# Exploring a minibinder against a Bradyrhizobium DUF4259 protein

The starting design is an 86-residue helical minibinder that rests its first two helices on an acidic face of its target, a DUF4259 domain-containing protein from Bradyrhizobium.

Target sequence: MARPKWLSGFAVPIAFCAVILCSDPASAGGWAADTLANDDASDLLGQIVPNGSVELIRSALDAALTPVSPVNDERASRALAAAEMVAAMMGSPSRYLPAPCKEWAALHSKDANRDLIQLAVRTVDRVVKDSGTQELMQEGGAKNLQDWQMSVTNLKARLISR

Starting binder: SRRRNSRIISIIEKVIAEMFKKGKVDEDNKETLKKLIRKFKERSADDNPNSSDLFDRLEQAIDDEDSDPKGIREAFLEILRDFRSA

A model of the two together, with the target as the first chain:
């Protein structure tokens, strides 16, 4: 399946990333995108928008609440993207969420019930504390970890601000 | 797969970019980069069996007493080129 055109500006090819590395790093002022700027997030969002069902969001959130520790990076990344969609359904979308995802979330705002929001908060708390994503960011040094932690903190604040 | 490696590649690129920003291979970033390269090598071993020599060159570029960010970046880009071809 061809990737949706609205994801083209998000998914940066490895060769293009190497060019960005040579000129001006994308990390300048970009920490708020860290929950969304990865291939696992793009893949999930691409599945949600055409299908019209909140169940993919719920399934991705629930998958991160596994008894297996730590939550692997793929599951954690999908879970944070799902939580970003919940925040968007509540009326607080990340500015880095693609326009079709914001539109989808607005149309499904009634599905952001208390149980789904609480699931998203539990999932975010698990991922920030106990995930392969957290471990990789820590391995990448203080700036990588801090940027990612700020993005997750911002997401949680949007999930609990009602 | 591309998904499995895209995050660790991105983190490595950020560490290299920090070295360019500082204009040198400082000890903290050097240690961080060595840990990340080892993890990347481990995760890619099954998918890229011909890459062992390229990882050795990157590790040598990092450990060189005269190491600089350009030499490290060039060695890393060779790995990425090989990874795309596989």
């Amino acid at each position: 399946m061809a990737r949706p055109k609205w994801l083209s500006g998000f998914a940066v090819p490895i060769a293009f990333c190497a060019v960005i590395l040579c000129s001006d790093p994308a990390s300048a002022g970009g920490w708020a995108a860290d929950t969304l700027a990865n291939d696992d997030a793009s893949d999930l969002l691409g599945q949600i928008v055409p299908n019209g069902s909140v169940e993919l969001i719920r399934s991705a959130l629930d998958a991160a609440l596994t008894p297996v520790s730590p939550v692997n990076d793929e599951r954690a990344s999908r879970a944070l993207a799902a939580a970003e969609m919940v925040a968007a359904m509540m009326g607080s979308p990340s500015r880095y969420l693609p326009a079709p995802c914001k539109e989808w979330a607005a149309l499904h705002s009634k599905d952001a019930n208390r149980d789904l929001i609480q699931l998203a908060v539990r999932t975010v708390d698990r991922v920030v504390k106990d995930s392969g994503t957290q471990e990789l960011m820590q391995e990448g040094g203080a700036k990588n970890l801090q940027d990612w932690q700020m993005s997750v903190t911002n997401l949680k604040a949007r999930l609990i601000s009602r | 797969s591309r998904r499995r490696n895209s995050r660790i590649i991105s983190i490595i690129e950020k560490v290299i970019a920090e070295m360019f920003k500082k204009g040198k291979v400082d000890e903290d970033n050097k240690e961080t980069l060595k840990k990340l390269i080892r993890k990347f090598k481990e995760r890619s071993a099954d998918d890229n069996p011909n890459s062992s020599d390229l990882f050795d060159r990157l590790e040598q570029a990092i450990d060189d007493e005269d190491s600089d960010p350009k030499g490290i970046r060039e060695a890393f880009l060779e790995i990425l080129r090989d990874f795309r071809s596989a």

In the binder's opening loop, R2 forms a salt bridge with target D39, and R3 with target D40, D43 and E74. Helix 1 sets R7 and I11 against the target's hydrophobic L136 and M137, and K14 against its D34. Helix 2 adds T32, L36 and K39.

All structures and binding changes here are computed predictions, not measurements.

## Mutant 1

After R2I and L36K, does the binder hold the target more or less avidly?

Result: Far less avidly, the prediction suggests. Binder R2 had paired with target D39, and L36 lay against target E139 and G140. The mutant has no reliable placement, and either loss could be responsible.

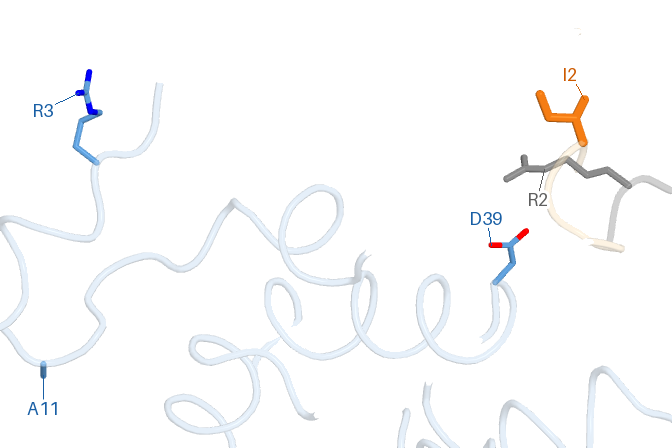
R2I near target R3, A11 and D39, with the old side chain gray, the new one orange and target residues blue. These views use one predicted model apiece and draw its polar contacts as dashes; the text counts only contacts that most of the models share.

## Mutant 2

With R2Q and R7E, how well does the binder bind?

Result: Much less well, by prediction. Binder R7 had formed a salt bridge with target D73 and a hydrogen bond with target S77. No convincing complex emerges, perhaps because removing two arginines and adding a glutamate suits this acidic surface poorly.

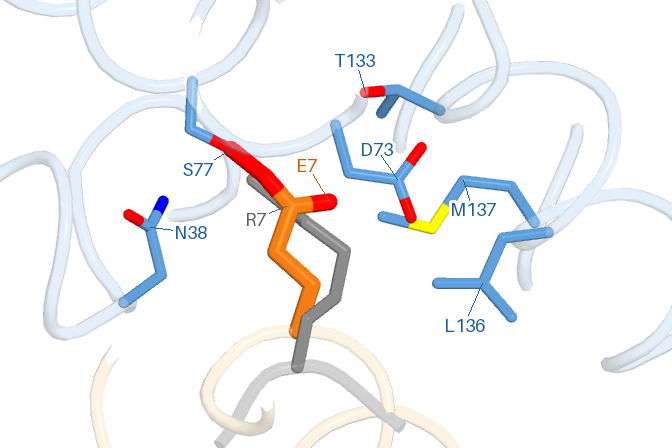
R7E among target N38, D73, S77 and L136.

## Mutant 3

Is binding diminished in the K14R mutant?

Result: No, predicted binding is about the same. Arginine keeps the salt bridge to target D34 but loses contact with target N144 as the binder shifts. Either positive side chain seems adequate, and K14 stays.

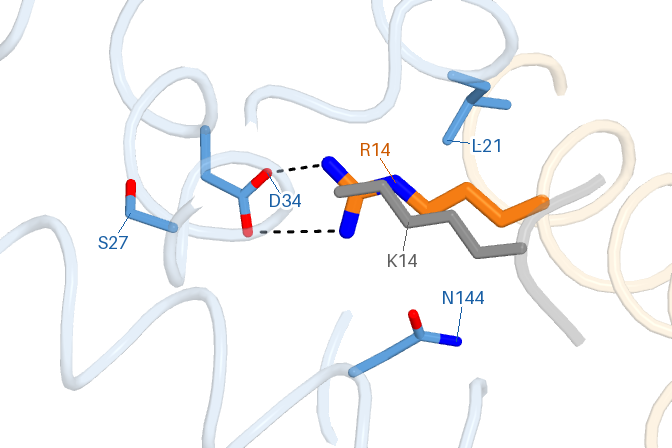
K14R with target D34 and N144.

## Mutant 4

Suppose I9Y and T32H go in: what happens to binding?

Result: Predicted binding decreases. Binder I9 had no steady partner, while T32 sat against target G140. Histidine might fit badly so near the backbone, but the mutant's placement is uncertain and tyrosine may contribute.

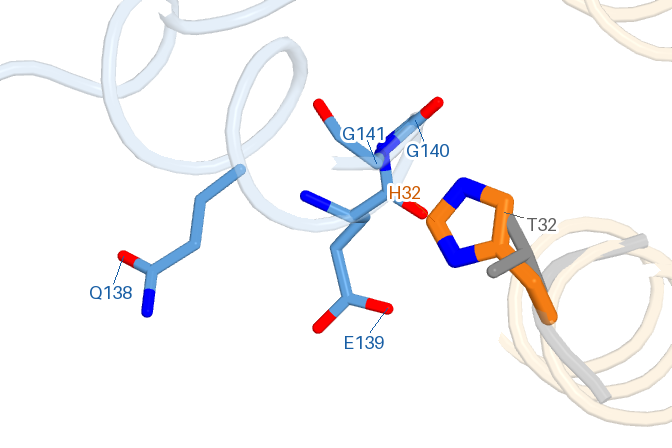
T32H overlaid on the earlier pose, near target E139, G140 and G141.

## Mutant 5

What would you expect from R7P?

Result: Expect weaker binding, likely. Proline cannot reproduce arginine's bonds to target D73 and S77, and it may distort helix 1. No dependable binding mode appears.

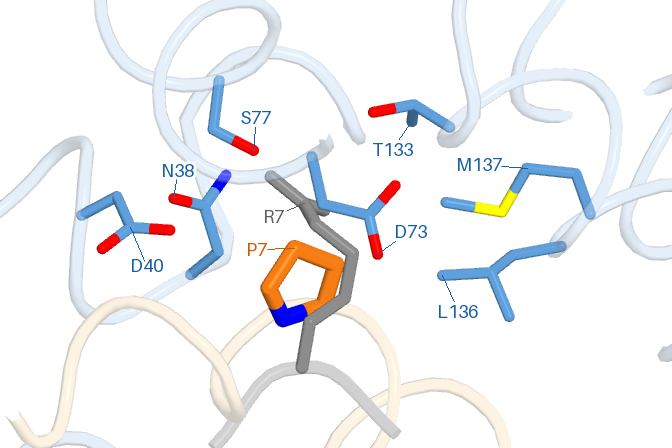
R7P among target D73, S77, L136 and M137.

## Mutant 6

Is K35L an improvement or a regression over the best design so far?

Result: A large predicted regression. Binder K35 only grazed target E139, so the contacts do not explain why the mutant finds no clear position.

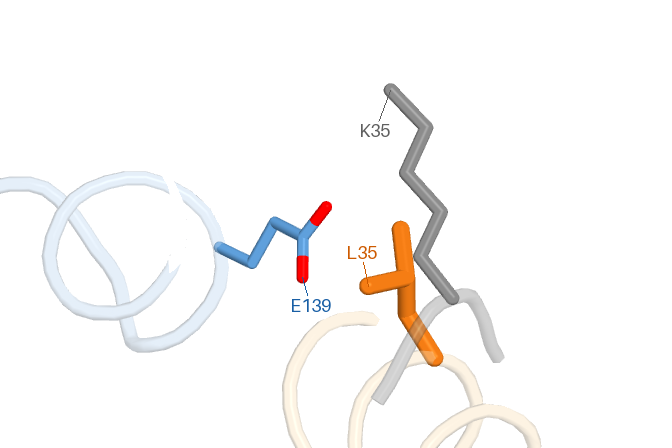
K35L beside target E139.

## Mutant 7

After K39A and L77Y, is the target bound more or less avidly?

Result: Less avidly, as modelled. Binder K39 had rested on target L136 and E139, whereas L77, in helix 4, had no lasting contact. Losing lysine's reach is a plausible cause, though the replacements are untested separately and the new arrangement is unclear.

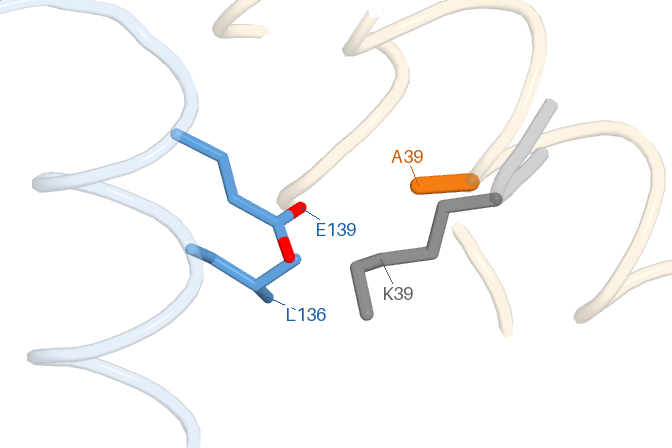
K39A beside target L136 and E139.

## Mutant 8

With R7S and T32I, how well does the binder bind?

Result: Better than before, by prediction. Binder S7 gives up arginine's salt bridge and broad packing, yet still touches target D73 and hydrogen-bonds to target S77. I32, like threonine, sits on target G140.

The binder shifts: its S6, I8 and S10 gain contacts with target D40, L136 and A37 respectively, while its L36 leaves target G140. A small residue at position 7 may let helix 1 settle closer, though neither replacement can be credited alone. Both carry forward.

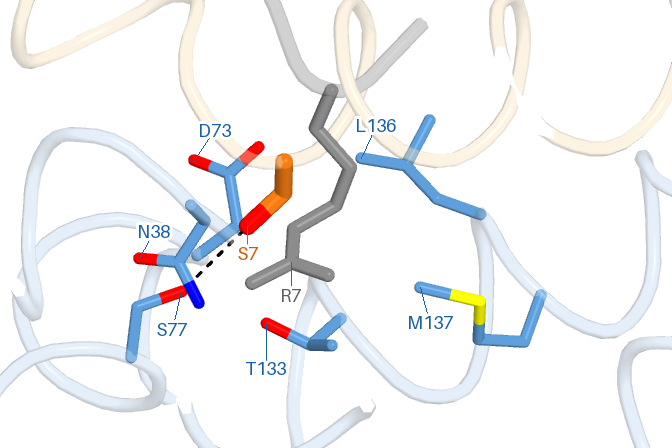
R7S among target N38, D73, S77 and L136.

## Mutant 9

Is binding diminished by S6R with I11Y?

Result: Yes, greatly, in the prediction. Binder S6 had hydrogen-bonded to the backbone of target D39 and D40, and I11 nestled against target M137, G140 and N144. Larger side chains may crowd both sites, leaving no credible fit.

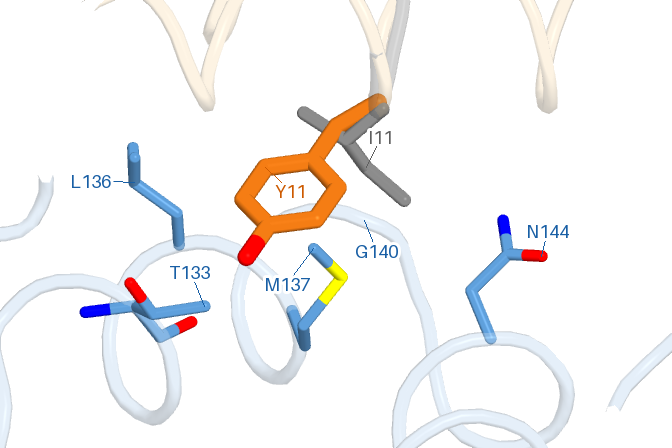
I11Y overlaid on the earlier pose, near target M137, G140 and N144.

## Mutant 10

What happens to binding if V15F and R43K are introduced?

Result: Computed binding falls sharply. Binder V15 had skimmed target G140 and N144, and R43 formed a salt bridge with target D73. Phenylalanine may be too bulky or lysine too short; the uncertain structure cannot say which.

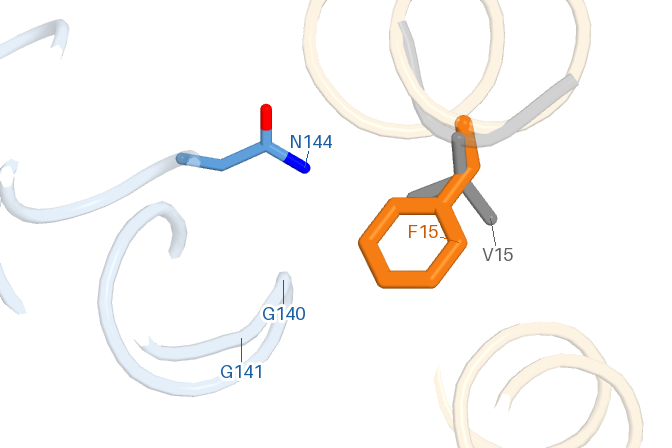
V15F overlaid on the earlier pose, near target G140, G141 and N144.

## Mutant 11

What would you expect from S7H together with K14E?

Result: Expect much weaker binding. Binder K14 had paired with target D34 and D147, which would probably repel glutamate. Histidine may also overfill serine's place beside target D73 and S77. The mutant cannot be placed reliably.

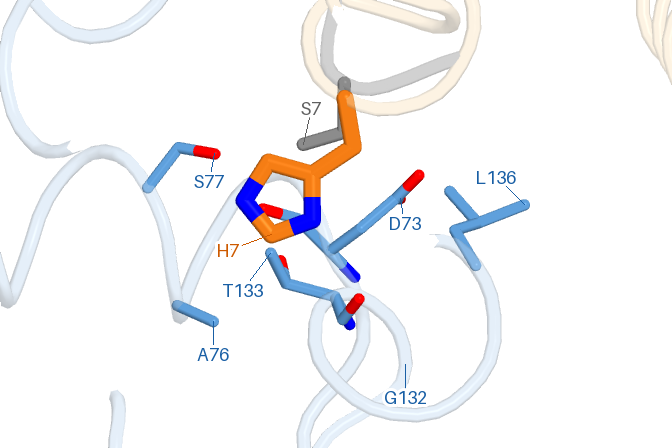
S7H overlaid on the earlier pose, near target D73, S77 and T133.

## Mutant 12

Is I11Q with K39L an improvement or a regression?

Result: A steep regression, as computed. Glutamine puts a polar group where binder I11 met target M137, and leucine cannot keep K39's salt bridge to target E139. Either could explain the lack of a well-defined complex.

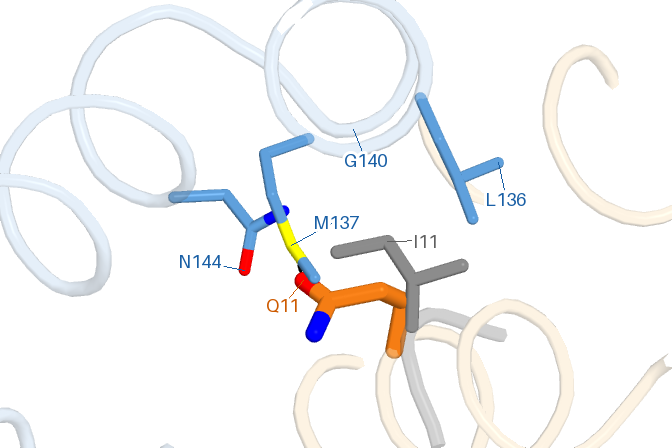
I11Q facing target L136, M137, G140 and N144.

## Mutant 13

After I11L, does the binder bind more or less avidly?

Result: More avidly, the prediction suggests. Leucine keeps the contacts with target M137, G140 and N144 and also reaches target L136. It is similarly hydrophobic but branches farther from the backbone, which appears to fit this patch better. I11L joins the best design so far.

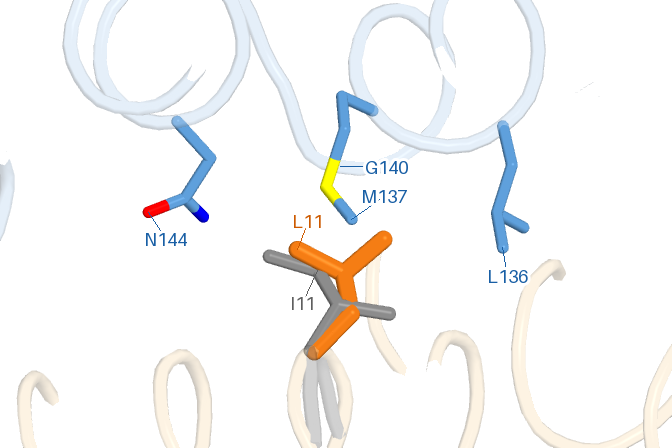
I11L near target L136, M137, G140 and N144, with the old binder overlaid on the new pose.

## Mutant 14

With A17V and R84E, how well does the binder bind?

Result: Far less well, as modelled. Binder A17 had no steady contact, and R84, in helix 4, only brushed target M1 and A2. These contacts do not explain the loss of a clear pose, though added negative charge may be unwelcome near an acidic target surface.

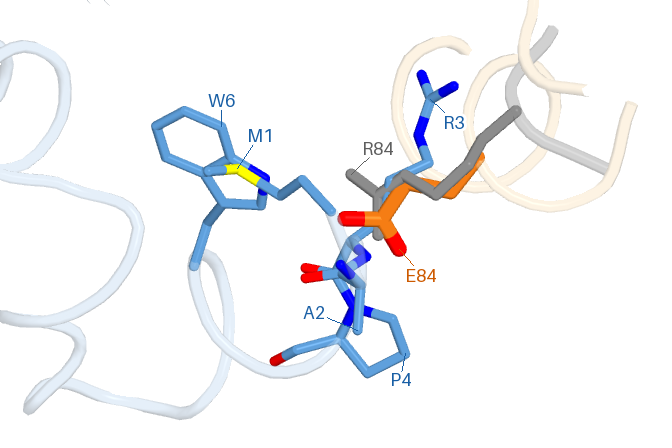
R84E overlaid on the earlier pose, near target M1, A2 and R3.

## Mutant 15

Is binding diminished by I8L with S10A?

Result: No, predicted binding is greatly enhanced. Binder L8 stays on target L136, while A10 gives up a hydrogen bond to the backbone of target A37 and only lightly meets target A37 and N38. The binder shifts, and its K14 gains a hydrogen bond to target N144.

Both new residues favor helices more than their predecessors, which may steady helix 1, but their separate effects are unknown. Both carry forward.

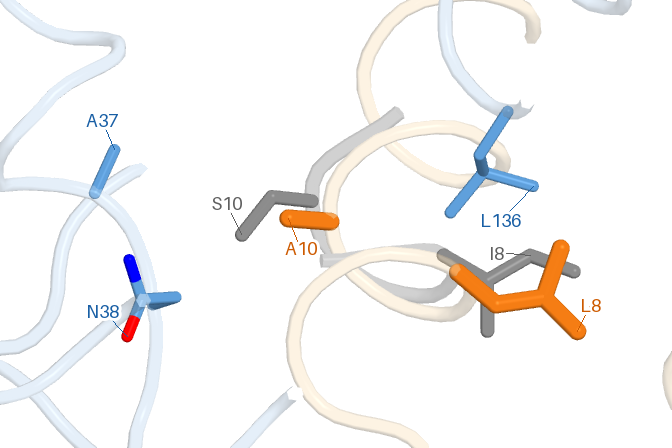
S10A and I8L with target A37, N38 and L136.

## Mutant 16

Suppose A17V goes in alone: what happens to binding?

Result: Predicted binding stays about level. Valine grazes target L21, the binder shifts, and its K14 loses the hydrogen bond to target N144. This points toward R84E as the trouble in mutant 14, although the background differs. A17 stays.

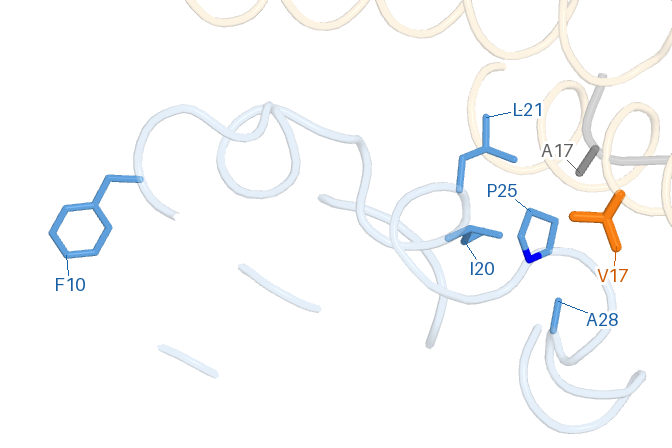
A17V near target I20, L21 and P25.

## Mutant 17

What would you expect from R2N and N5S?

Result: Expect roughly unchanged binding. Binder R2 no longer has a steady partner, and asparagine merely brushes target N72 and E74. Position 5 stays marginally in touch with target D73. The binder shifts and sheds bonds, including its R3 salt bridge to target D43, at little apparent cost. Neither replacement is kept.

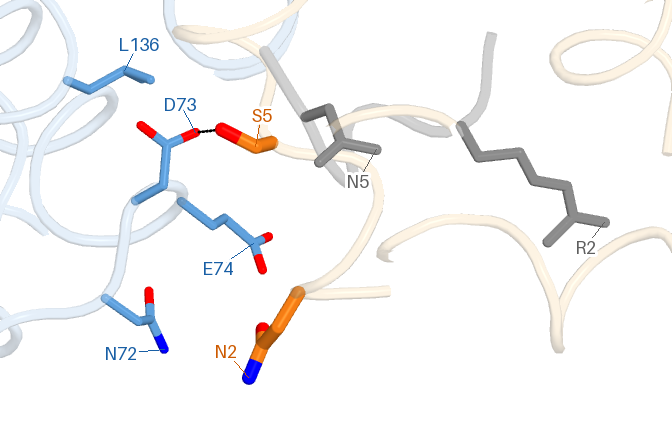
N5S and R2N near target N72, D73 and E74.

## Mutant 18

Is S44A with L58T an improvement or a regression over the best design so far?

Result: A predicted regression. Neither position steadily contacts the target, before or after. Binder S6 gains packing on target D39 but loses its hydrogen bond to the target's D40 backbone. The effect may be indirect, perhaps through threonine loosening the fold around helix 3.

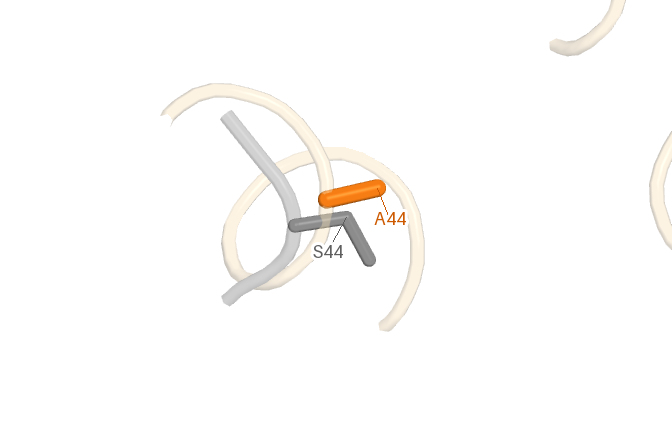
S44A, with no target residue close enough to draw.

## The final design

The best design overall is mutant 15, which carries R7S, I8L, S10A, I11L and T32I. Its interface is confidently modelled, and it is predicted to bind far better than the start.

Final binder: SRRRNSSLIALIEKVIAEMFKKGKVDEDNKEILKKLIRKFKERSADDNPNSSDLFDRLEQAIDDEDSDPKGIREAFLEILRDFRSA

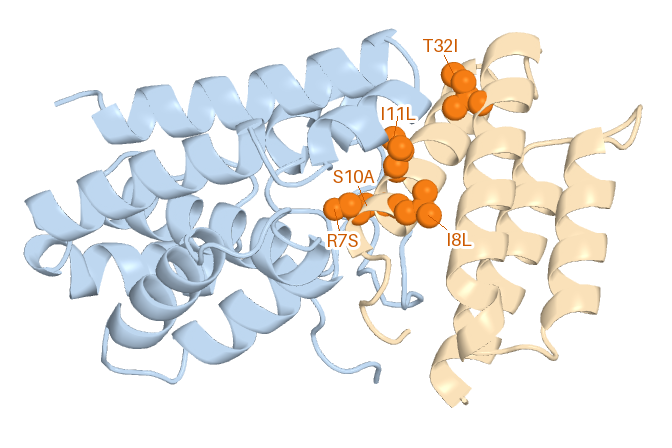
The final complex, with the target pale blue, the binder pale orange and side chains that differ from the start as orange spheres.

## What does this target want from a binder?

The predictions favor a helix 1 with small residues at positions 6, 7 and 10. Binder S6 hydrogen-bonds to target N38 and the backbone of D39 and D40, while binder S7 bonds to target D73 and S77. Medium aliphatic side chains suit the target's helix around L136, M137 and G140, which binder L8, L11, I32 and L36 cover. Leucine at 11 is the only gain isolated by a single replacement.

Around this center, the predictions favor positive charges: binder K14 pairs with target D34 and D147, and binder K39 with target E139. Binder K35 also seems worth keeping despite its slight contact.

They disfavor proline at 7. On the less certain evidence of paired replacements, they also disfavor glutamate at 7, 14 or 84, bulky residues at 6, 11 or 15, a polar residue at 11, and removing lysine at 39.